The surface at issue on UPF0102 protein ELI_05985, from Erythrobacter litoralis, runs from an alanine-rich helix through an acidic loop to a strand, with charged and aromatic side chains nearby. The binder is a nanobody, with binding loops CDR1, CDR2 and CDR3. Every structure and outcome here is computed, and none comes from an experiment.

Target: MKRQIAERSGRDGERRAALWLRAKGWSILAQRVKTPRGEIDLVAKRGKLVAFVEVKWRKTRAELDHAIDEYRLSRVAAAAEAIAHDYAQDGEDYRIDVILLAPGSFPRHIANAWQP

Starting nanobody: EVQLVESGGGLVQAGGSLRLFCAASGFTISNYVTAWLRQAPGKRREWVADILFTGDINYADSVKDRFTISRDNAKNTVSLQMNSLKPEDTAIYFCARRYFGRIRRNRDSDDYYDYWGQGTQVTVSS

Co-folded model of the target and the binder:
């Protein structure tokens, strides 16, 4: 029951993040992509840039400013590297972005969140 | 300040071995792809081997089965064990950090890397 509720909230958050990105001019190329190194929530592209996006839900608006878990971002980066050639062509770039969602707030989009 | 410093080069007879080291400072080496490239006299710089931050390893065909790349996260170093050396392995060997998130078909491309060491000379005599 708790796992099914959390999974449904995650899908709703990913859907909301995708709509937010489309409103900002991104094309959504894929959602919930499984890779040998883990799952990627969203793959978005704008021009010659591909964003591999981690979507996170925060309990409150105040928590939107909290630090991003570096370990989780490193796993997203590993997953992205495994499949980047499927979405970004030779000469294009990719990056890892985070979209944070909280009740009663606009999404917070953190561009280029993985800068190791 | 981000730095890469190579060491371990020298003069060796054909058939011999050398181990090169690349010491990183200013960043955590295991978060990046690290590559070895080399430049022989009168030739363009060429890619030799890399180790991805995932741990996956790739080698140029010319060095496969003779060279071994490895990473020591505790020492923040990458090394290149070079066995069965040949005169054609004579070159300046460079350690380079791959620019995260850049897609390039040719691993020789200079814009694939954002930091370079100064190089260490390897000379293999007959």

Numbering is sequential along each chain, without an antibody scheme. Changed residues belong to the binder, and the partners they touch to the target. Each mutant is compared with the parent, the best design so far. The starting nanobody cannot be placed reliably on the target, so its contacts are unknown.

Q: How would asparagine in place of Asp56, proline in place of Tyr99 and serine in place of Arg104 alter engagement?

A: Predicted engagement weakens, and the binder's position stays uncertain.

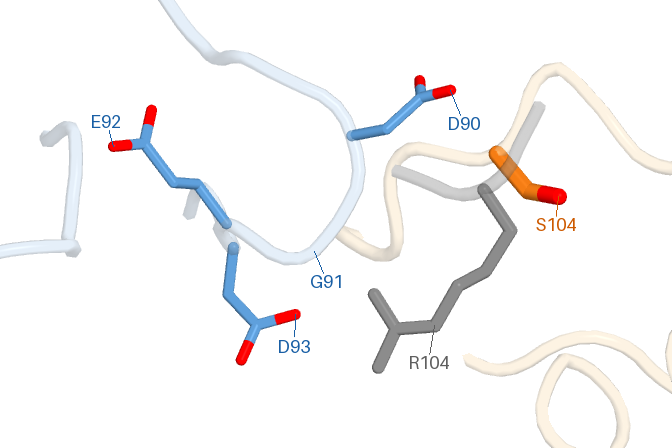
Serine in place of Arg104, with the old side chain gray, the new one orange and target residues Asp90 through Asp93 blue. Only one of the repeated predictions is pictured each time, with dashes for its possible hydrogen bonds; the description keeps to bonds found in a majority of the models.

Q: Does affinity rise or fall with phenylalanine in place of Asn31, tyrosine in place of Thr54 and leucine in place of Phe100?

A: Computed affinity falls. These changes across the three loops yield no dependable placement.

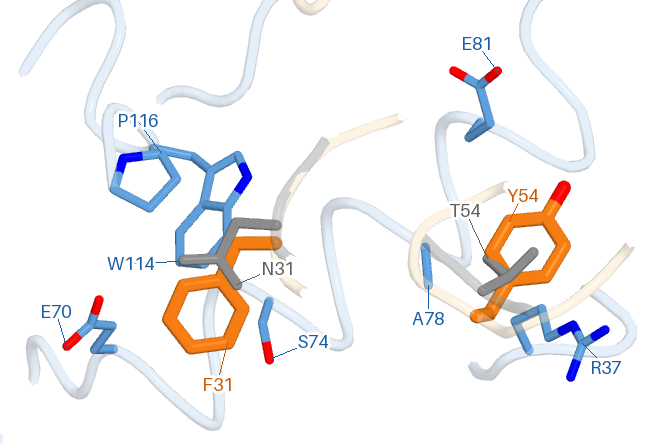
Phenylalanine in place of Asn31 and tyrosine in place of Thr54, with target Arg37, Glu81 and Trp114.

Q: Is methionine in place of Asn31, with tyrosine in place of Thr54, a downgrade?

A: Yes, a predicted downgrade, with no reliable contacts to explain it.

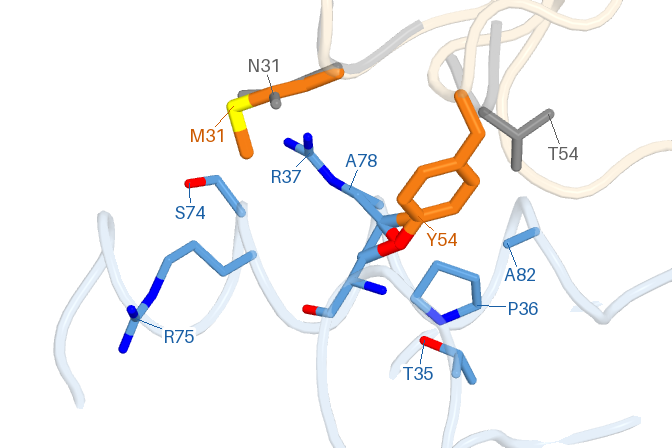
Tyrosine in place of Thr54 and methionine in place of Asn31, parent overlaid, with target Arg37 and Ala78.

Q: Would valine in place of Phe100 and asparagine in place of Arg105 help or hurt?

A: They are predicted to hurt. CDR3 gives up a ring and a positive charge, and remains unplaced.

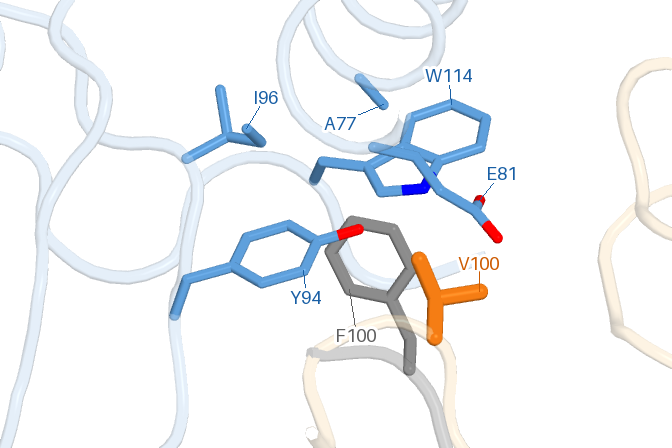
Valine in place of Phe100, with target Tyr94, Ile96 and Trp114.

Q: Would methionine in place of Phe100 and leucine in place of Gly101 make binding weaker or stronger?

A: Weaker, the prediction says, again without a clear binding mode.

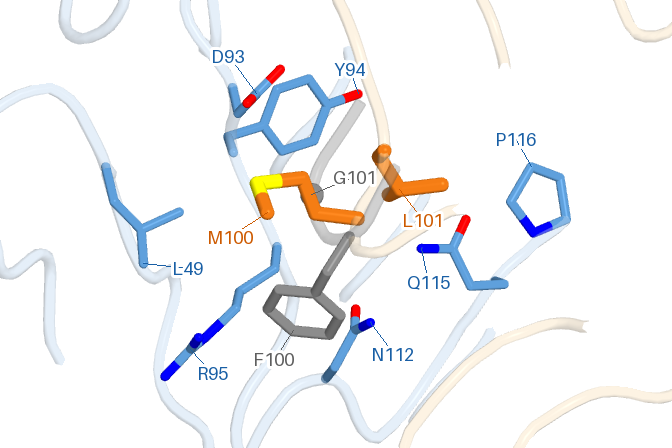
Methionine in place of Phe100 and leucine in place of Gly101, parent overlaid, with target Tyr94 and Arg95.

Q: True or false: valine in place of Gly101, lysine in place of Ile103 and lysine in place of Arg105 leave binding about equal?

A: False; modelled binding is worse. The structure is too uncertain to say why.

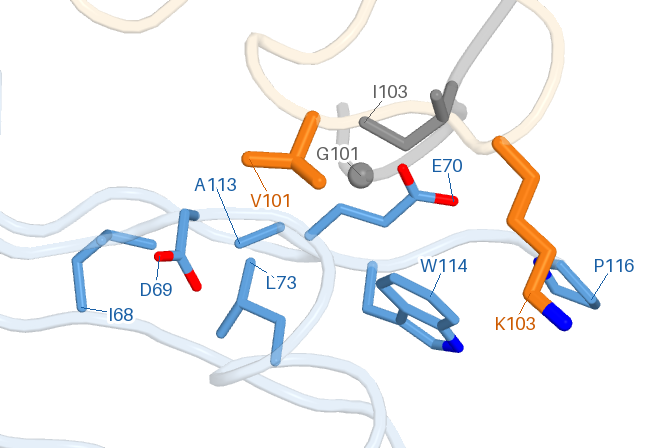
Lysine in place of Ile103 and valine in place of Gly101, parent overlaid, with target Glu70 and Trp114.

Q: What do glutamine in place of Asp56 and lysine in place of Gly101 do to engagement?

A: They weaken predicted engagement. The more positive binder still finds no definite site, and the starting design remains the parent.

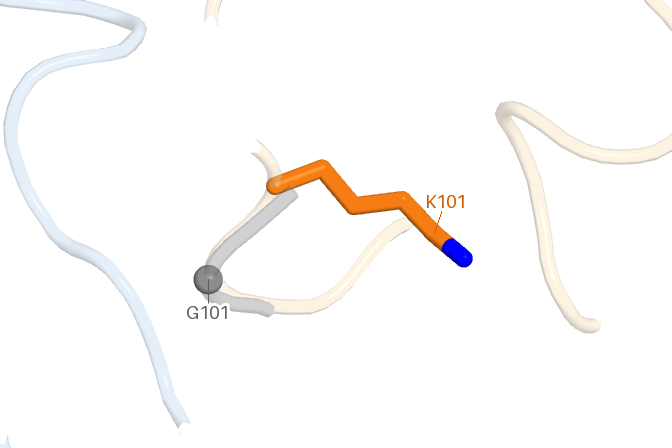
Lysine in place of Gly101, parent overlaid, with no target residue close enough to draw.

Q: Is affinity gained or lost with arginine in place of Tyr99 and valine in place of Ile103?

A: Predicted affinity rises greatly, and this mutant becomes the parent. The binder now has a defined position: Val103 nestles against target Ala84, His85, Ala88 and Tyr94, and its backbone hydrogen-bonds to those of Gly91 and Glu92. A compact nonpolar side chain plausibly suits this niche. Arg99 makes no lasting target contact but might shape CDR3, so the credit cannot be divided.

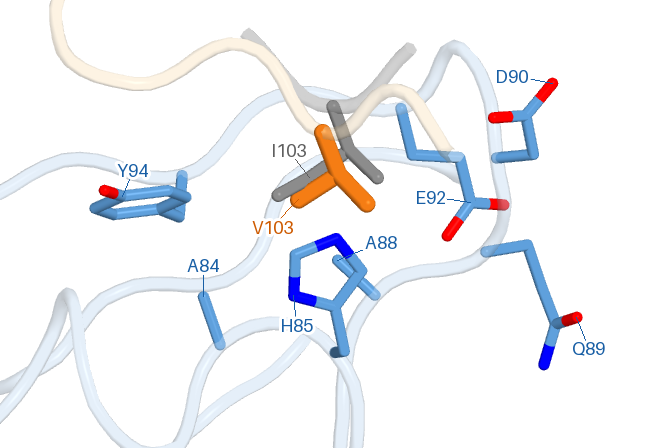
Valine in place of Ile103, with target Ala84, Ala88 and Tyr94.

Q: Binder Arg98 forms a salt bridge with Glu81, while Arg104 forms one with Asp90 and touches Gly91. Is isoleucine in place of Arg98, with phenylalanine in place of Arg104, a downgrade?

A: Yes, a large predicted one. The defined placement disappears, perhaps because nonpolar side chains cannot pair with those acids.

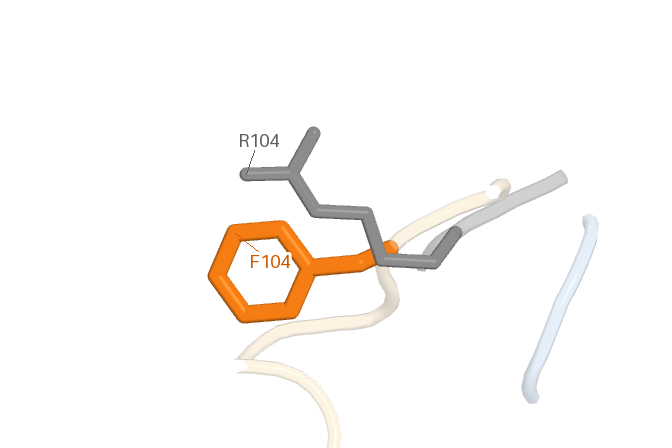
Phenylalanine in place of Arg104, parent overlaid, with no target residue close enough to draw.

Q: Binder Thr54 touches Arg37 and Ala78, Gly101 pairs backbones with Tyr94, and Arg102 meets Gly91 and bridges to Asp93. Would glutamine in place of Thr54, tyrosine in place of Gly101 and histidine in place of Arg102 help or hurt?

A: They hurt predicted binding badly. No reliable arrangement survives; tyrosine may crowd the backbone pairing, and mostly neutral histidine is a poor substitute in a salt bridge.

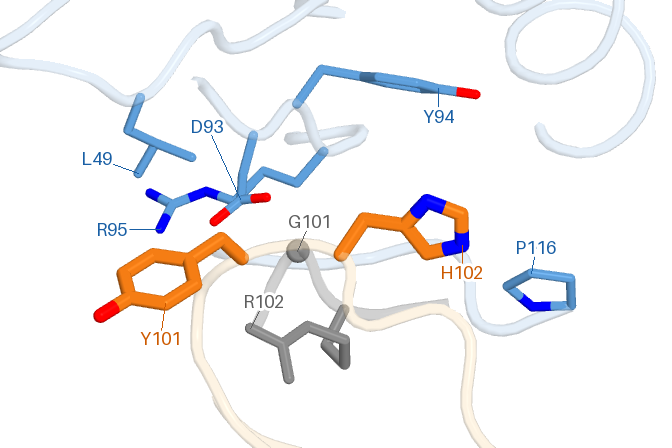
Histidine in place of Arg102 and tyrosine in place of Gly101, parent overlaid, with target Asp93 and Tyr94.

Q: Binder Asn31 rests against Pro116, with Thr54 and Gly101 placed as above. Is binding weaker or stronger with methionine in place of Asn31, isoleucine in place of Thr54 and isoleucine in place of Gly101?

A: Far weaker, as modelled. Placement is lost again, consistent with little room at position 101, though the other changes may contribute.

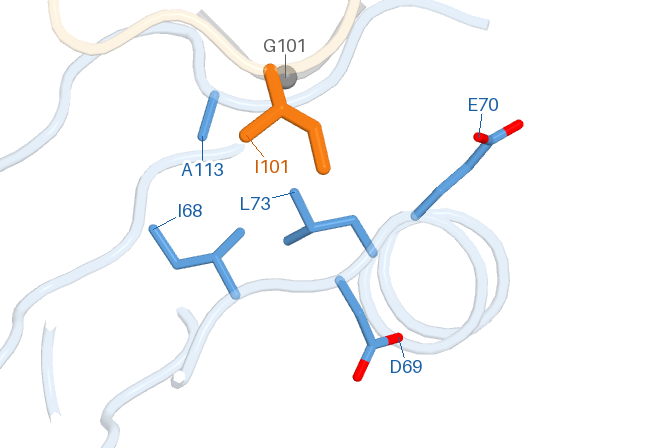
Isoleucine in place of Gly101, parent overlaid, with target Ile68, Glu70 and Leu73.

Q: Binder Val33 grazes Glu81, Phe53 covers Ala77, Ala78 and Glu81, and Thr54 meets Arg37 and Ala78. True or false: glycine in place of Val33, isoleucine in place of Phe53 and serine in place of Thr54 leave binding about equal?

A: False; predicted binding is far better, making this the parent. Gly33 still grazes Glu81, Ser54 keeps Arg37, and Ile53 touches Ala78 and Glu81, adding a hydrogen bond from its backbone to Glu81. Binder Asn31 reaches Trp114, Leu52 reaches Glu81 and Val103 reaches Gln89, although Arg98 loses its salt bridge. Together, the smaller side chains may let the loops settle against the helix.

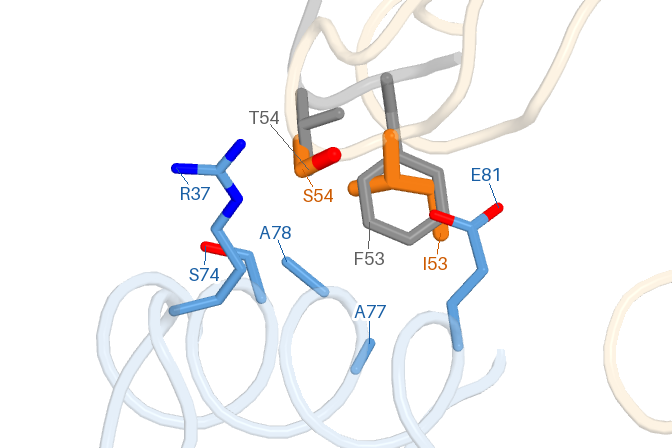
Isoleucine in place of Phe53 and serine in place of Thr54, with target Arg37, Ala78 and Glu81.

Q: Binder Ser54 leans on Arg37, and Val103 fills the niche beside Ala88. How would threonine in place of Ser54 and isoleucine in place of Val103 affect engagement?

A: Predicted engagement is about unchanged, so the parent stays. Thr54 adds hydrogen bonds to Arg37 and Glu81, while Ile103 keeps valine's contacts. The niche apparently accepts either, hinting that Arg99 mattered in the earlier gain.

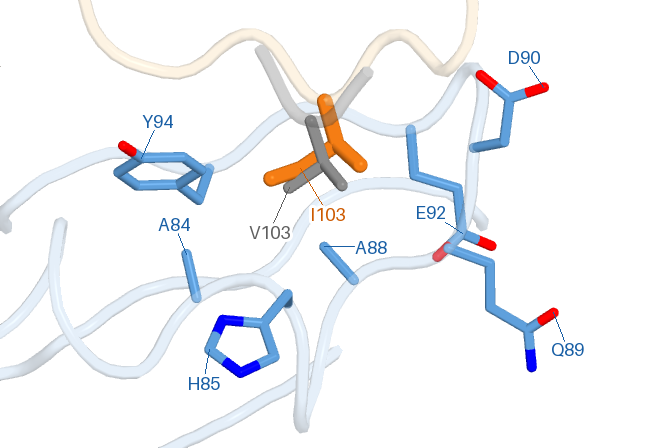
Isoleucine in place of Val103, with target Ala84, Ala88 and Tyr94.

Q: Binder Gly101 bonds to Tyr94's backbone, and Arg102 pairs with Asp93. Does affinity rise or fall with asparagine in place of each?

A: Computed affinity falls sharply, and placement becomes uncertain. Losing glycine's flexibility, arginine's charge or both could be responsible.

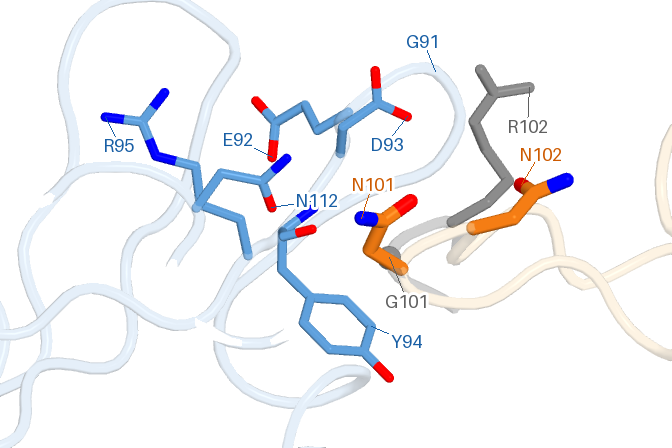
Asparagine in place of both Gly101 and Arg102, with target Asp93 and Tyr94.

Q: Binder Gly33 brushes Glu81, and Arg104 skims Asp90 and Gly91. Is histidine in place of Gly33, with asparagine in place of Arg104, a downgrade?

A: Yes, a steep predicted one. Asn104 skims Asp90, His33 hydrogen-bonds to Glu81 and Arg98 regains its bridge. However, binder Leu52 leaves Glu81, and Ile53 loses Ala78 and its backbone bond. Histidine may wedge CDR2 off the helix.

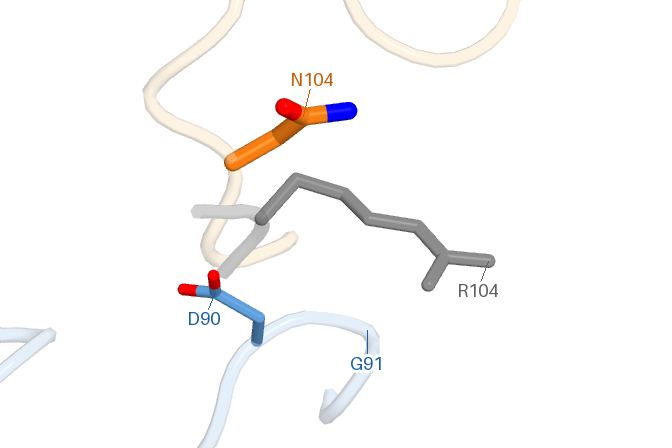
Asparagine in place of Arg104, with target Asp90 and Gly91.

Q: Binder Ile53 sits against Ala78 and Glu81, and Asp56 forms a salt bridge with Arg37. Would phenylalanine in place of Ile53 and asparagine in place of Asp56 help or hurt?

A: They are predicted to hurt greatly. The ring also reaches target Ser74, Ala77 and Trp114, but Asn56 offers Arg37 only a hydrogen bond, Leu52 loses Glu81 and Val103 loses Ala84. Lost charge pairing or a shifted fit may outweigh the broader contact.

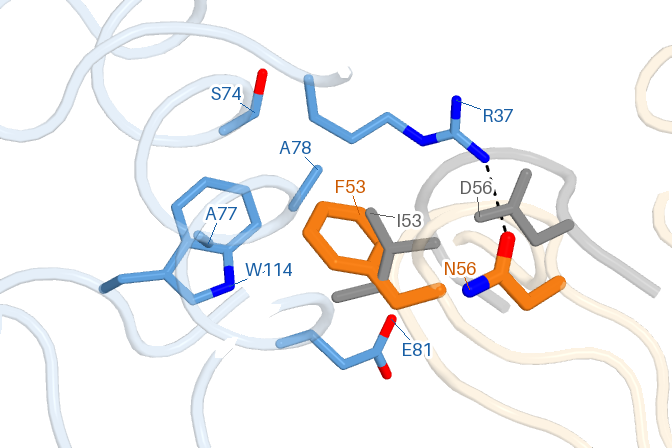
Phenylalanine in place of Ile53 and asparagine in place of Asp56, with target Arg37, Glu81 and Trp114.

Q: Binder Ile53 lies on the helix at Ala78, and Val103 against Ala84, Ala88, Gln89 and Tyr94. Would threonine in place of Ile53 and serine in place of Val103 weaken or strengthen binding?

A: Expected binding is much weaker. Backbone bonds persist and new hydrogen bonds form to Glu81 and Ala88, but packing against Ala78, Ala84, Gln89 and Tyr94 goes. Hydroxyls seem a poor trade for nonpolar contact here.

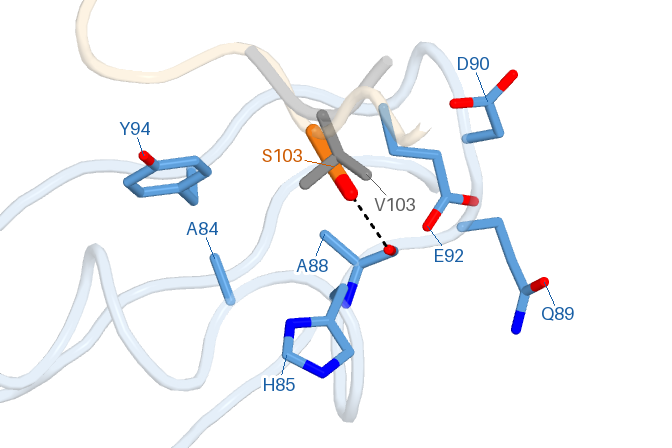
Serine in place of Val103, with target Ala84, Ala88 and Tyr94.

Q: Binder Asn58 has no consistent partner, and Arg104 just reaches Asp90 and Gly91. True or false: histidine in place of Asn58 and valine in place of Arg104 leave binding about equal?

A: False; predicted binding improves, and both changes are kept. His58 makes no lasting contact and Val104 only brushes Asp90. Binder Arg98 regains its bridge to Glu81 and Val103 reaches Asp90, so the benefit may be indirect.

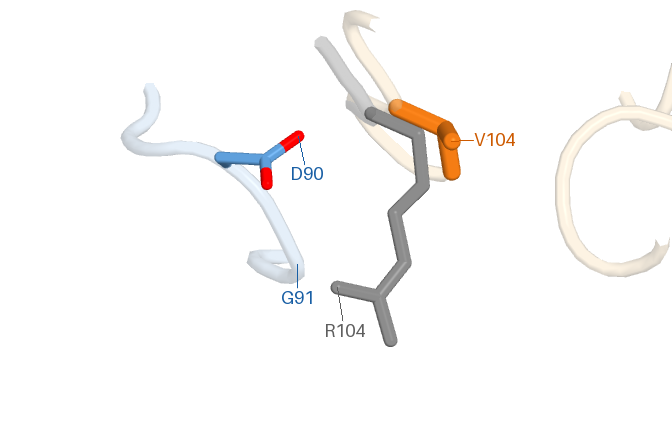
Valine in place of Arg104, with target Asp90 and Gly91.

That mutant is the best design overall, predicted to bind far better than the start. It carries Gly33, Ile53, Ser54, His58, Arg99, Val103 and Val104.

Final nanobody: EVQLVESGGGLVQAGGSLRLFCAASGFTISNYGTAWLRQAPGKRREWVADILISGDIHYADSVKDRFTISRDNAKNTVSLQMNSLKPEDTAIYFCARRRFGRVVRNRDSDDYYDYWGQGTQVTVSS

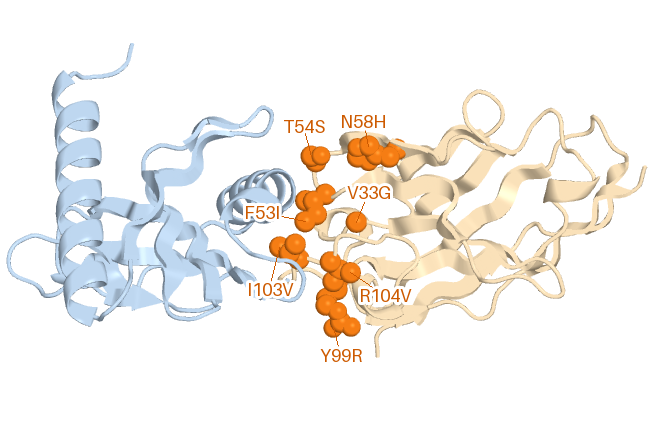
The final complex, with the target pale blue, the binder pale orange and side chains that differ from the start as orange spheres.

The predictions favor a CDR3 that pairs its backbone with the target's loop and strand. On the binder, that means glycine at 101, arginine at 102 facing Asp93, and valine or isoleucine at 103. Binder Phe100 lies against Ala77, Tyr94, Ile96 and Trp114, while Arg98 and Arg105 meet Glu81 and Asp90. Arg99, His58 and Val104 arrive with gains despite little direct contact.

Along the helix, the favored binder combination is tiny Gly33, nonpolar Leu52 and Ile53, serine or threonine at 54, and acidic Asp56 opposite target Arg37. Binder Asn31 and Tyr32 cover target Pro116. Since no change is tested alone, each preference is an inference, but the predictions discourage bulk at 33, 54 or 101, polar side chains at 53 and 103, and removing the charges at 56, 98 or 102.